The target is a thioredoxin family protein from Bacteroidota.

Target sequence: MNWLELNSESELSEIEKISFAHPVVVFKHSTRCPVSVFAKKTFEREWKMPQDEFPVYLLDLLSFRSVSNAVAEKFNVIHQSPQLIVLQNGKVIYAESHEAISANDAAKAASATVS

Starting antibody Fv, numbered sequentially along each chain: VH: QVQLTESGPGLVAPSQSLSITCTVSGFSLTQYAVHWVRQPPGKGLEWLVVIWAKGNTKYNSALKSRLSISKDNSKSQVFLKMNSLQTDDTAMYYCARLYLDSYWGQGTTLTVSS VL: DIELTQSPATLSVTPGDSVSLSCRASQSIREVLHWYQQKSHESPRLLIKYADTRMSGIPSRFSGSGSGTDFTLSINSVETEDFGMYFCQQLRTSVRTFGGGTKLEIK

The two are predicted to dock like this:
Amino acid sequence: MNWLELNSESELSEIEKISFAHPVVVFKHSTRCPVSVFAKKTFEREWKMPQDEFPVYLLDLLSFRSVSNAVAEKFNVIHQSPQLIVLQNGKVIYAESHEAISANDAAKAASATVS
Amino acid sequence: QVQLTESGPGLVAPSQSLSITCTVSGFSLTQYAVHWVRQPPGKGLEWLVVIWAKGNTKYNSALKSRLSISKDNSKSQVFLKMNSLQTDDTAMYYCARLYLDSYWGQGTTLTVSS
Amino acid sequence: DIELTQSPATLSVTPGDSVSLSCRASQSIREVLHWYQQKSHESPRLLIKYADTRMSGIPSRFSGSGSGTDFTLSINSVETEDFGMYFCQQLRTSVRTFGGGTKLEIK
Repeated sequence: MNWLELNSESELSEIEKISFAHPVVVFKHSTRCPVSVFAKKTFEREWKMPQDEFPVYLLDLLSFRSVSNAVAEKFNVIHQSPQLIVLQNGKVIYAESHEAISANDAAKAASATVS
Repeated sequence: QVQLTESGPGLVAPSQSLSITCTVSGFSLTQYAVHWVRQPPGKGLEWLVVIWAKGNTKYNSALKSRLSISKDNSKSQVFLKMNSLQTDDTAMYYCARLYLDSYWGQGTTLTVSS
Repeated sequence: DIELTQSPATLSVTPGDSVSLSCRASQSIREVLHWYQQKSHESPRLLIKYADTRMSGIPSRFSGSGSGTDFTLSINSVETEDFGMYFCQQLRTSVRTFGGGTKLEIK
């Protein structure tokens, strides 16, 4: 799993641009929350998509709260922790949190819109 | 350190077929796509084909009938085959990883001449 | 397929001049456009990604702009090392189309 780090608000404009070439995962997690740690490990184990088809970004909520707020605002998604968001063509096509996060469903959401 | 290296026959007669090999290091073919791009002498870049990590492919529609791409993940090699060579297939052939960053091989020259 | 039209085909300039290179797409590609430099006998080098983001190590005299169908690569105060070919590439579709190129040459 090659996580890309999402550490600044300026990277959100680039992520939106990337979403017009590839679907993009943004995974919000807290390193001090057992639920988030478990959710991240479960996602890492079950994620089967190659890096070149689906870039995956990790957002550390403890270190980058302002970036997390910016994600919620820019993409019009209610913040949750942990939360997995999939962006495609500048829009959120999947958003789930806590135990509802599904690597398979996130991947399928993107497949449904690719011709 | 990401590297791509092309190797091919150099000189081939018209109507023959060729295979060009791209050997990669510093990344896995199970995680990244590889593209082939050619450049005729003194001309621009022409994208030929991609093979994605899962093995699916997309070809330049003008050349699709003559091209095929395959790979061996365990050997870190990607193979481009081209049939029915003509003199205007003379070009530098590059393999490249064209994801968030751009990595290109040095290229291998193919000359199609009798 | 998306076509990219670059203009002019050739730009002849004196070092110190400022220049603009154009790339026009046949349909909207948003900002999903890269700019490459290729010097003689070298592989292409990525200069600008996603229309306006300079790659690490690229001098600040290079800048990119544009969205939709019209894109510009600007070089302020051309240096002798800048002469060569410049290509745009779209990534909006799985077919990675290149433009025909602009040759930047010494006057």

All structures and outcomes here are computed predictions, and none comes from an experiment.

## Mutant 1

What does VL K49G/L91M do to the starting design, our first baseline? Predicted binding is much weaker. Glycine cannot form the salt bridge that framework residue VL K49 makes with target E14, while VL L91 only grazes target A21. The lost charge pair is a plausible cause, but the mutant has no reliable pose to inspect.

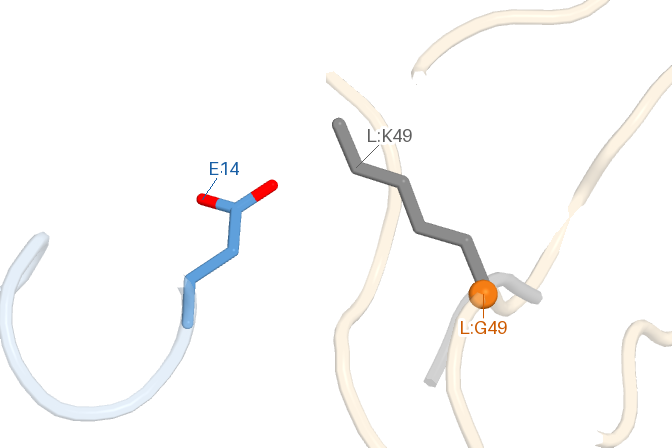
VL K49G beside target E14, with the old side chain gray, the new one orange and target residues blue. In every panel, a dashed line is a polar contact in that particular model; only those that persist from model to model count as bonds in the text.

## Mutant 2

How does VH Y99D with VL R30K/Y50H/D52I fare? The modelled interaction gets far weaker, with no dependable pose. In the baseline, VH Y99 lies against target H22, Q51, D52 and P55, VL R30 meets target F20, and VL Y50 and D52 hold target K17. An acid near target D52 and the loss of the K17 salt bridge could both hurt.

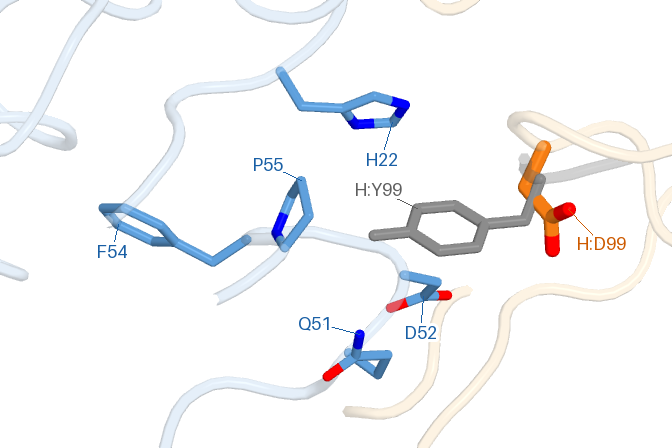
VH Y99D laid onto the earlier pose, with target H22, Q51, D52, F54 and P55.

## Mutant 3

What follows from VH A53G with VL R30Y? Predicted binding is stronger, and this becomes the baseline. In CDR-H2, VH 53 trades packing on target P50 for a backbone hydrogen bond to target D52, and neighboring VH K54 gains a salt bridge with target E53. VL Y30 meets target F20 as the arginine did, now with an aromatic ring. Either replacement could supply the gain.

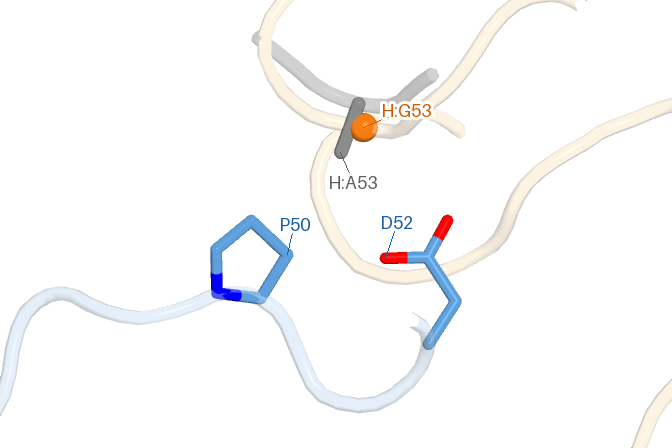
VH A53G with target P50 and D52.

## Mutant 4

Does VH T30Y with VL Y30F make a difference? Predicted binding is about the same, so the baseline stays. Either residue at VH 30 only brushes target P50. VL F30 still rests on target F20, suggesting that the tyrosine hydroxyl is dispensable.

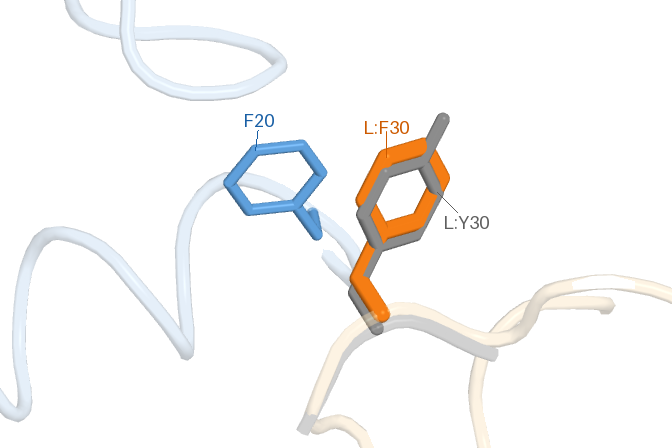
VL Y30F next to target F20.

## Mutant 5

What happens with VH Y99M and VL L91W? The modelled interaction gets weaker. Methionine keeps the tyrosine's contacts with target H22, D52 and P55, and tryptophan hardly reaches target A21. Elsewhere, VH Q31 loses a hydrogen bond to the target Q51 backbone and VH Y32 stops packing on that residue, which may explain the decline.

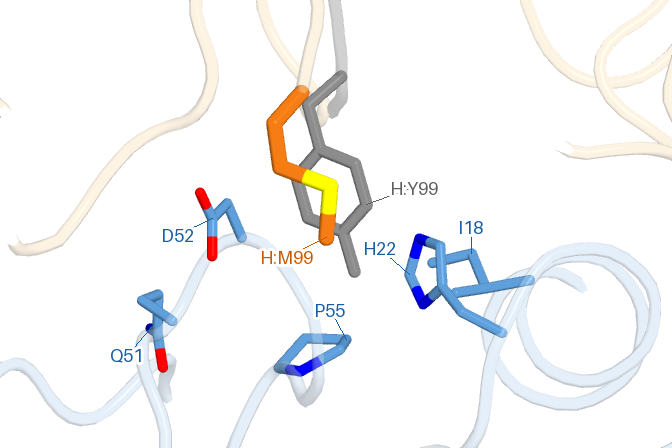
VH Y99M among target I18, H22, Q51, D52 and P55.

## Mutant 6

Where does VH Q31W/Y32S/A33Y/N56K lead? Predicted binding is essentially unchanged, and the baseline stands. VH W31 reaches target N2 but gives up the hydrogen bonds to target Q51, a residue that VH S32 no longer packs against. VH K56 finds no steady partner. Backbone bonds from VH 31 and 33 to target D52 survive, perhaps explaining why CDR-H1 tolerates such different side chains.

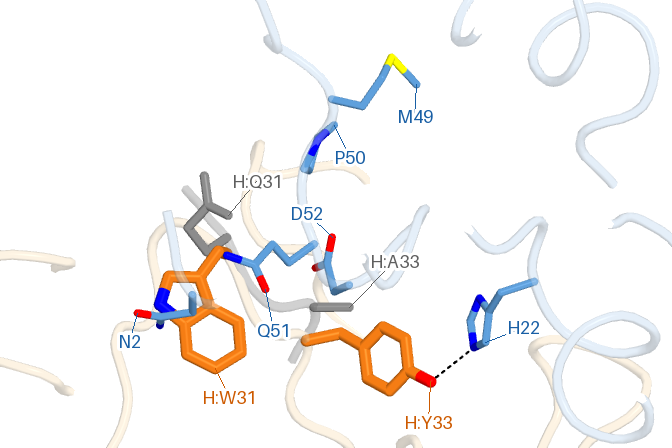
VH Q31W/A33Y with target N2, H22 and M49 through D52.

## Mutant 7

What comes of VH Q31E/W52L/Y99S with VL E31Q? The modelled interaction gets stronger, giving a new baseline. In CDR-H3, VH S99 replaces broad tyrosine packing with a hydrogen bond to target D52, a natural partner for a hydroxyl. VH E31 keeps its backbone bonds and adds packing on target Q51, while VH L52 lies against target E53 where tryptophan met D52. VL Q31 still touches target K17. The four replacements cannot be credited separately.

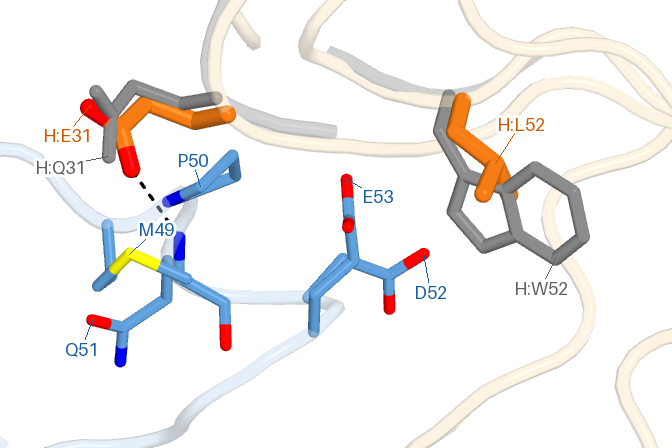
VH Q31E/W52L along target M49 through E53.

## Mutant 8

How does VH S99M with VL R92K compare? Predicted binding holds about level, and neither replacement is kept. Methionine exchanges the serine's hydrogen bond for packing on target H22, Q51, D52 and P55. VL K92 keeps the bond to the target F20 backbone and packs on that residue, but loses the bond to target N89. These trades may roughly cancel.

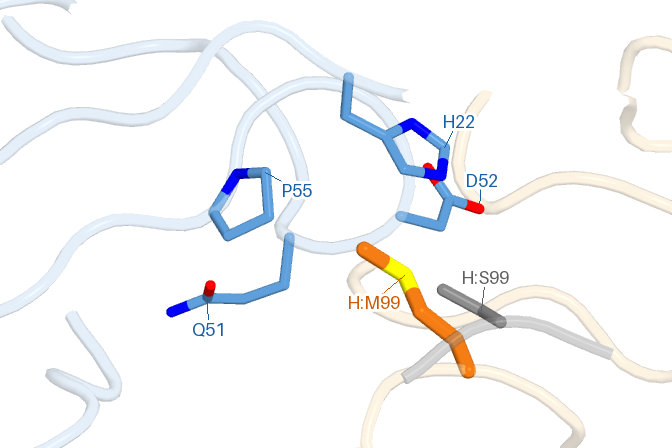
VH S99M with target H22, Q51, D52 and P55.

## Mutant 9

What is the effect of VH L52F with VL Y30R? Predicted binding is much weaker. VH 52 still packs on target E53 and VL 30 on target F20, so the contacts do not explain the drop. Taken with mutant 3, it hints that F20 prefers an aromatic neighbor to arginine, though neither mutant changes VL 30 alone.

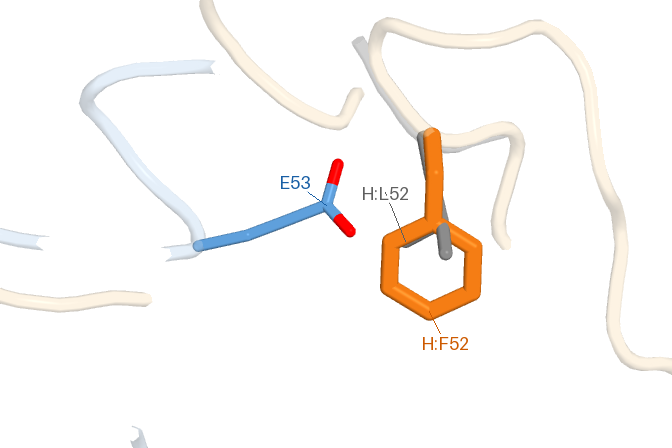
VH L52F beside target E53.

## Mutant 10

What about VH Y32R/S99V with VL T53D/R92L? The modelled interaction gets weaker. VH R32 gains a salt bridge with target D52, and VL D53 gains one with target K17. However, VL D53 also sits near the like charge of target E14, VH V99 loses the hydrogen bond to target D52, and VL L92 loses those to target F20 and N89. These costs seem to outweigh the new charge pairs.

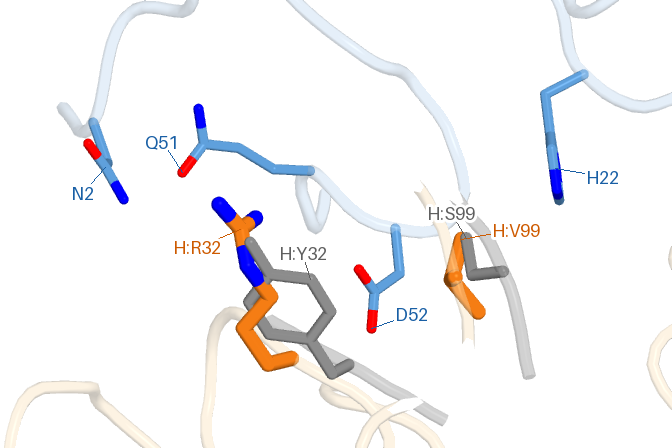
VH Y32R/S99V with target N2, H22, Q51 and D52.

## Mutant 11

How does the design respond to VH Y32R with VL Y50D/D52S/R96H? Predicted binding is far weaker, and no convincing pose emerges. In the baseline, VH Y32 packs on target Q51 and D52, and VL R96 barely reaches target H22. The CDR-L2 replacements remove both the ring covering target K17 and I18 and the acid paired with K17, probably loosening the hold on this helix.

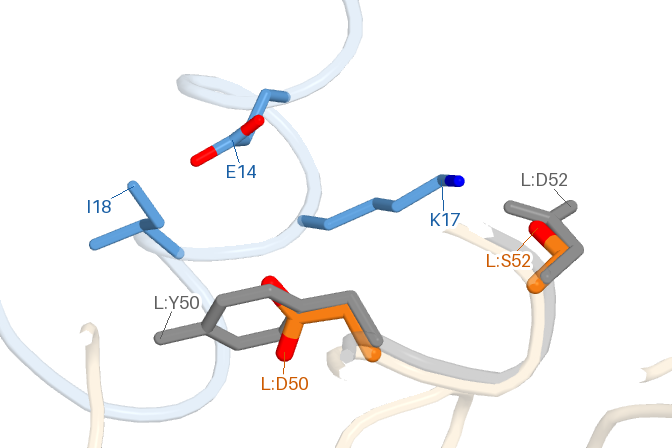
VL Y50D/D52S laid onto the earlier pose, with target E14, K17 and I18.

## Mutant 12

What results from VH A33S/K54L/K58H with VL T53I? Predicted binding is stronger, and the mutant takes over as the baseline. VH S33 keeps the backbone bond to target D52 and adds a second hydrogen bond. VL I53 packs against target E14, which threonine only skimmed. VH L54 retains the nonpolar contact with target P50 but leaves M49, and VH 58 still has no steady contact. The two added contacts are plausible contributors.

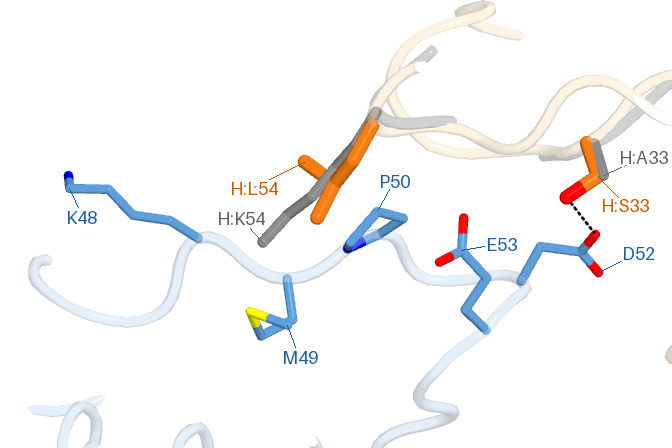
VH K54L/A33S with target K48, M49, P50, D52 and E53.

## Mutant 13

What do VH Y32R/S33R/L100E and VL V32Y bring? The modelled interaction gets much weaker, leaving no trustworthy pose. The arginines replace two residues that engage target D52. VH L100E puts a charge where leucine covers nonpolar target I18 and P55, and VL V32Y adds bulk where valine meets target F20 and A21. Any of these could disturb the fit.

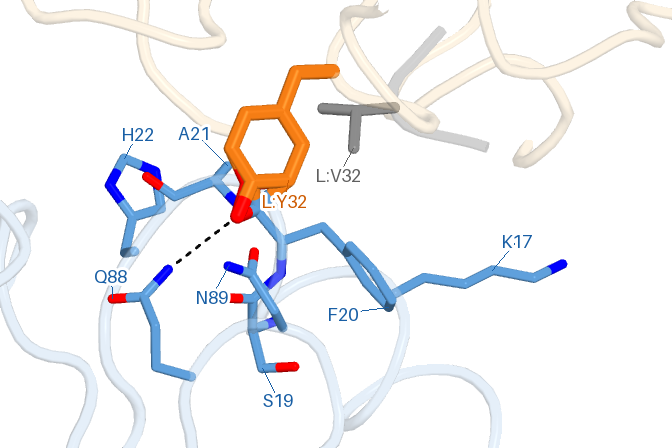
VL V32Y with target K17, S19, F20, A21, H22, Q88 and N89.

## Mutant 14

Does VH E31Q/Y32N shift anything? Predicted binding stays much the same, and so does the baseline. VH Q31 preserves the backbone bonds to target Q51 and D52, while VH N32 largely gives up the tyrosine's packing on them. As in mutant 6, the backbone here appears to matter more than the ring.

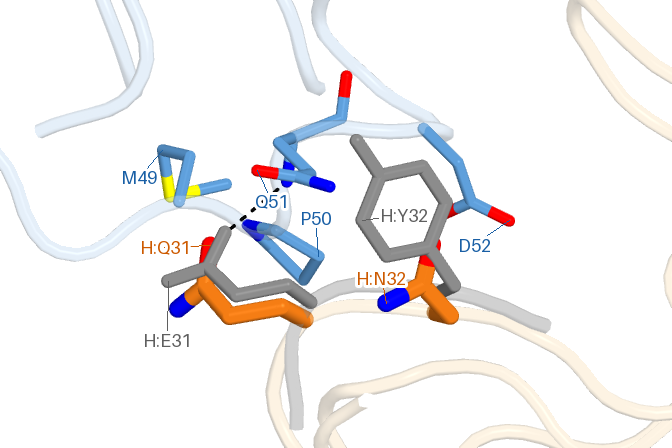
VH E31Q/Y32N along target M49 through D52.

## Mutant 15

How does VH T30Y/Y32R/G53R with VL Y50W turn out? Predicted binding is much weaker. VL W50 extends the tyrosine's contacts to target E14 and A21, but VH Y30 has no steady partner and VH R32 packs only on target D52. VH R53 swaps the backbone bond to target E53 for contacts with target K48 and P50. VH E31 loses its backbone pairing with target Q51 and D52, suggesting that the bulkier residues displace this loop.

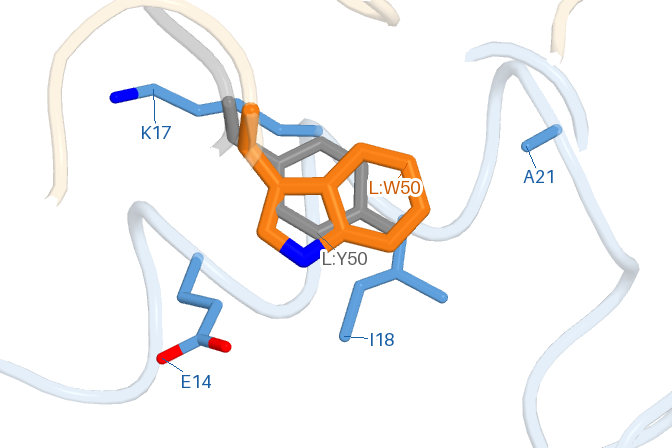
VL Y50W against target E14, K17, I18 and A21.

## What the target wants

Mutant 12 is the best design overall, with far stronger predicted binding than the start. It carries VH Q31E/A33S/W52L/A53G/K54L/K58H/Y99S and VL R30Y/E31Q/T53I.

Final sequence: VH: QVQLTESGPGLVAPSQSLSITCTVSGFSLTEYSVHWVRQPPGKGLEWLVVILGLGNTHYNSALKSRLSISKDNSKSQVFLKMNSLQTDDTAMYYCARLSLDSYWGQGTTLTVSS VL: DIELTQSPATLSVTPGDSVSLSCRASQSIYQVLHWYQQKSHESPRLLIKYADIRMSGIPSRFSGSGSGTDFTLSINSVETEDFGMYFCQQLRTSVRTFGGGTKLEIK

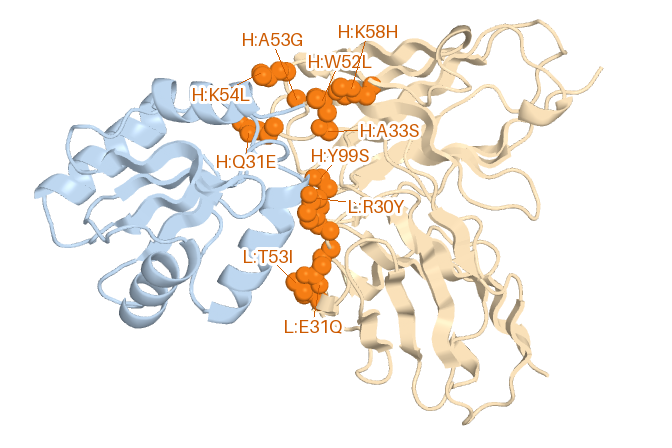
The whole final complex, with the target pale blue, the binder pale orange and side chains that differ from the start as orange spheres.

Along the target loop from P50 to P55, the predictions favor backbone hydrogen bonds from VH 31, 33 and 53, with glycine at VH 53. Serines at VH 33 and 99 suit target D52, although methionine can also serve at 99. Leucines at VH 52, 54 and 100 provide packing, the last spanning target I18 and P55.

On the target helix, they favor VL K49 and D52 as charge partners for target E14 and K17, with VL I53 against E14 and VL Y50 over K17 and I18. Target F20 is best served by an aromatic ring at VL 30, valine at VL 32 and a hydrogen bond donor, arginine or lysine, at VL 92.

The predictions argue against removing those salt bridges, placing an acid near target E14 or I18, or putting arginine at VH 32, which appears only in mutants with weaker predicted binding. Since every mutant combines replacements, each of these preferences remains an inference.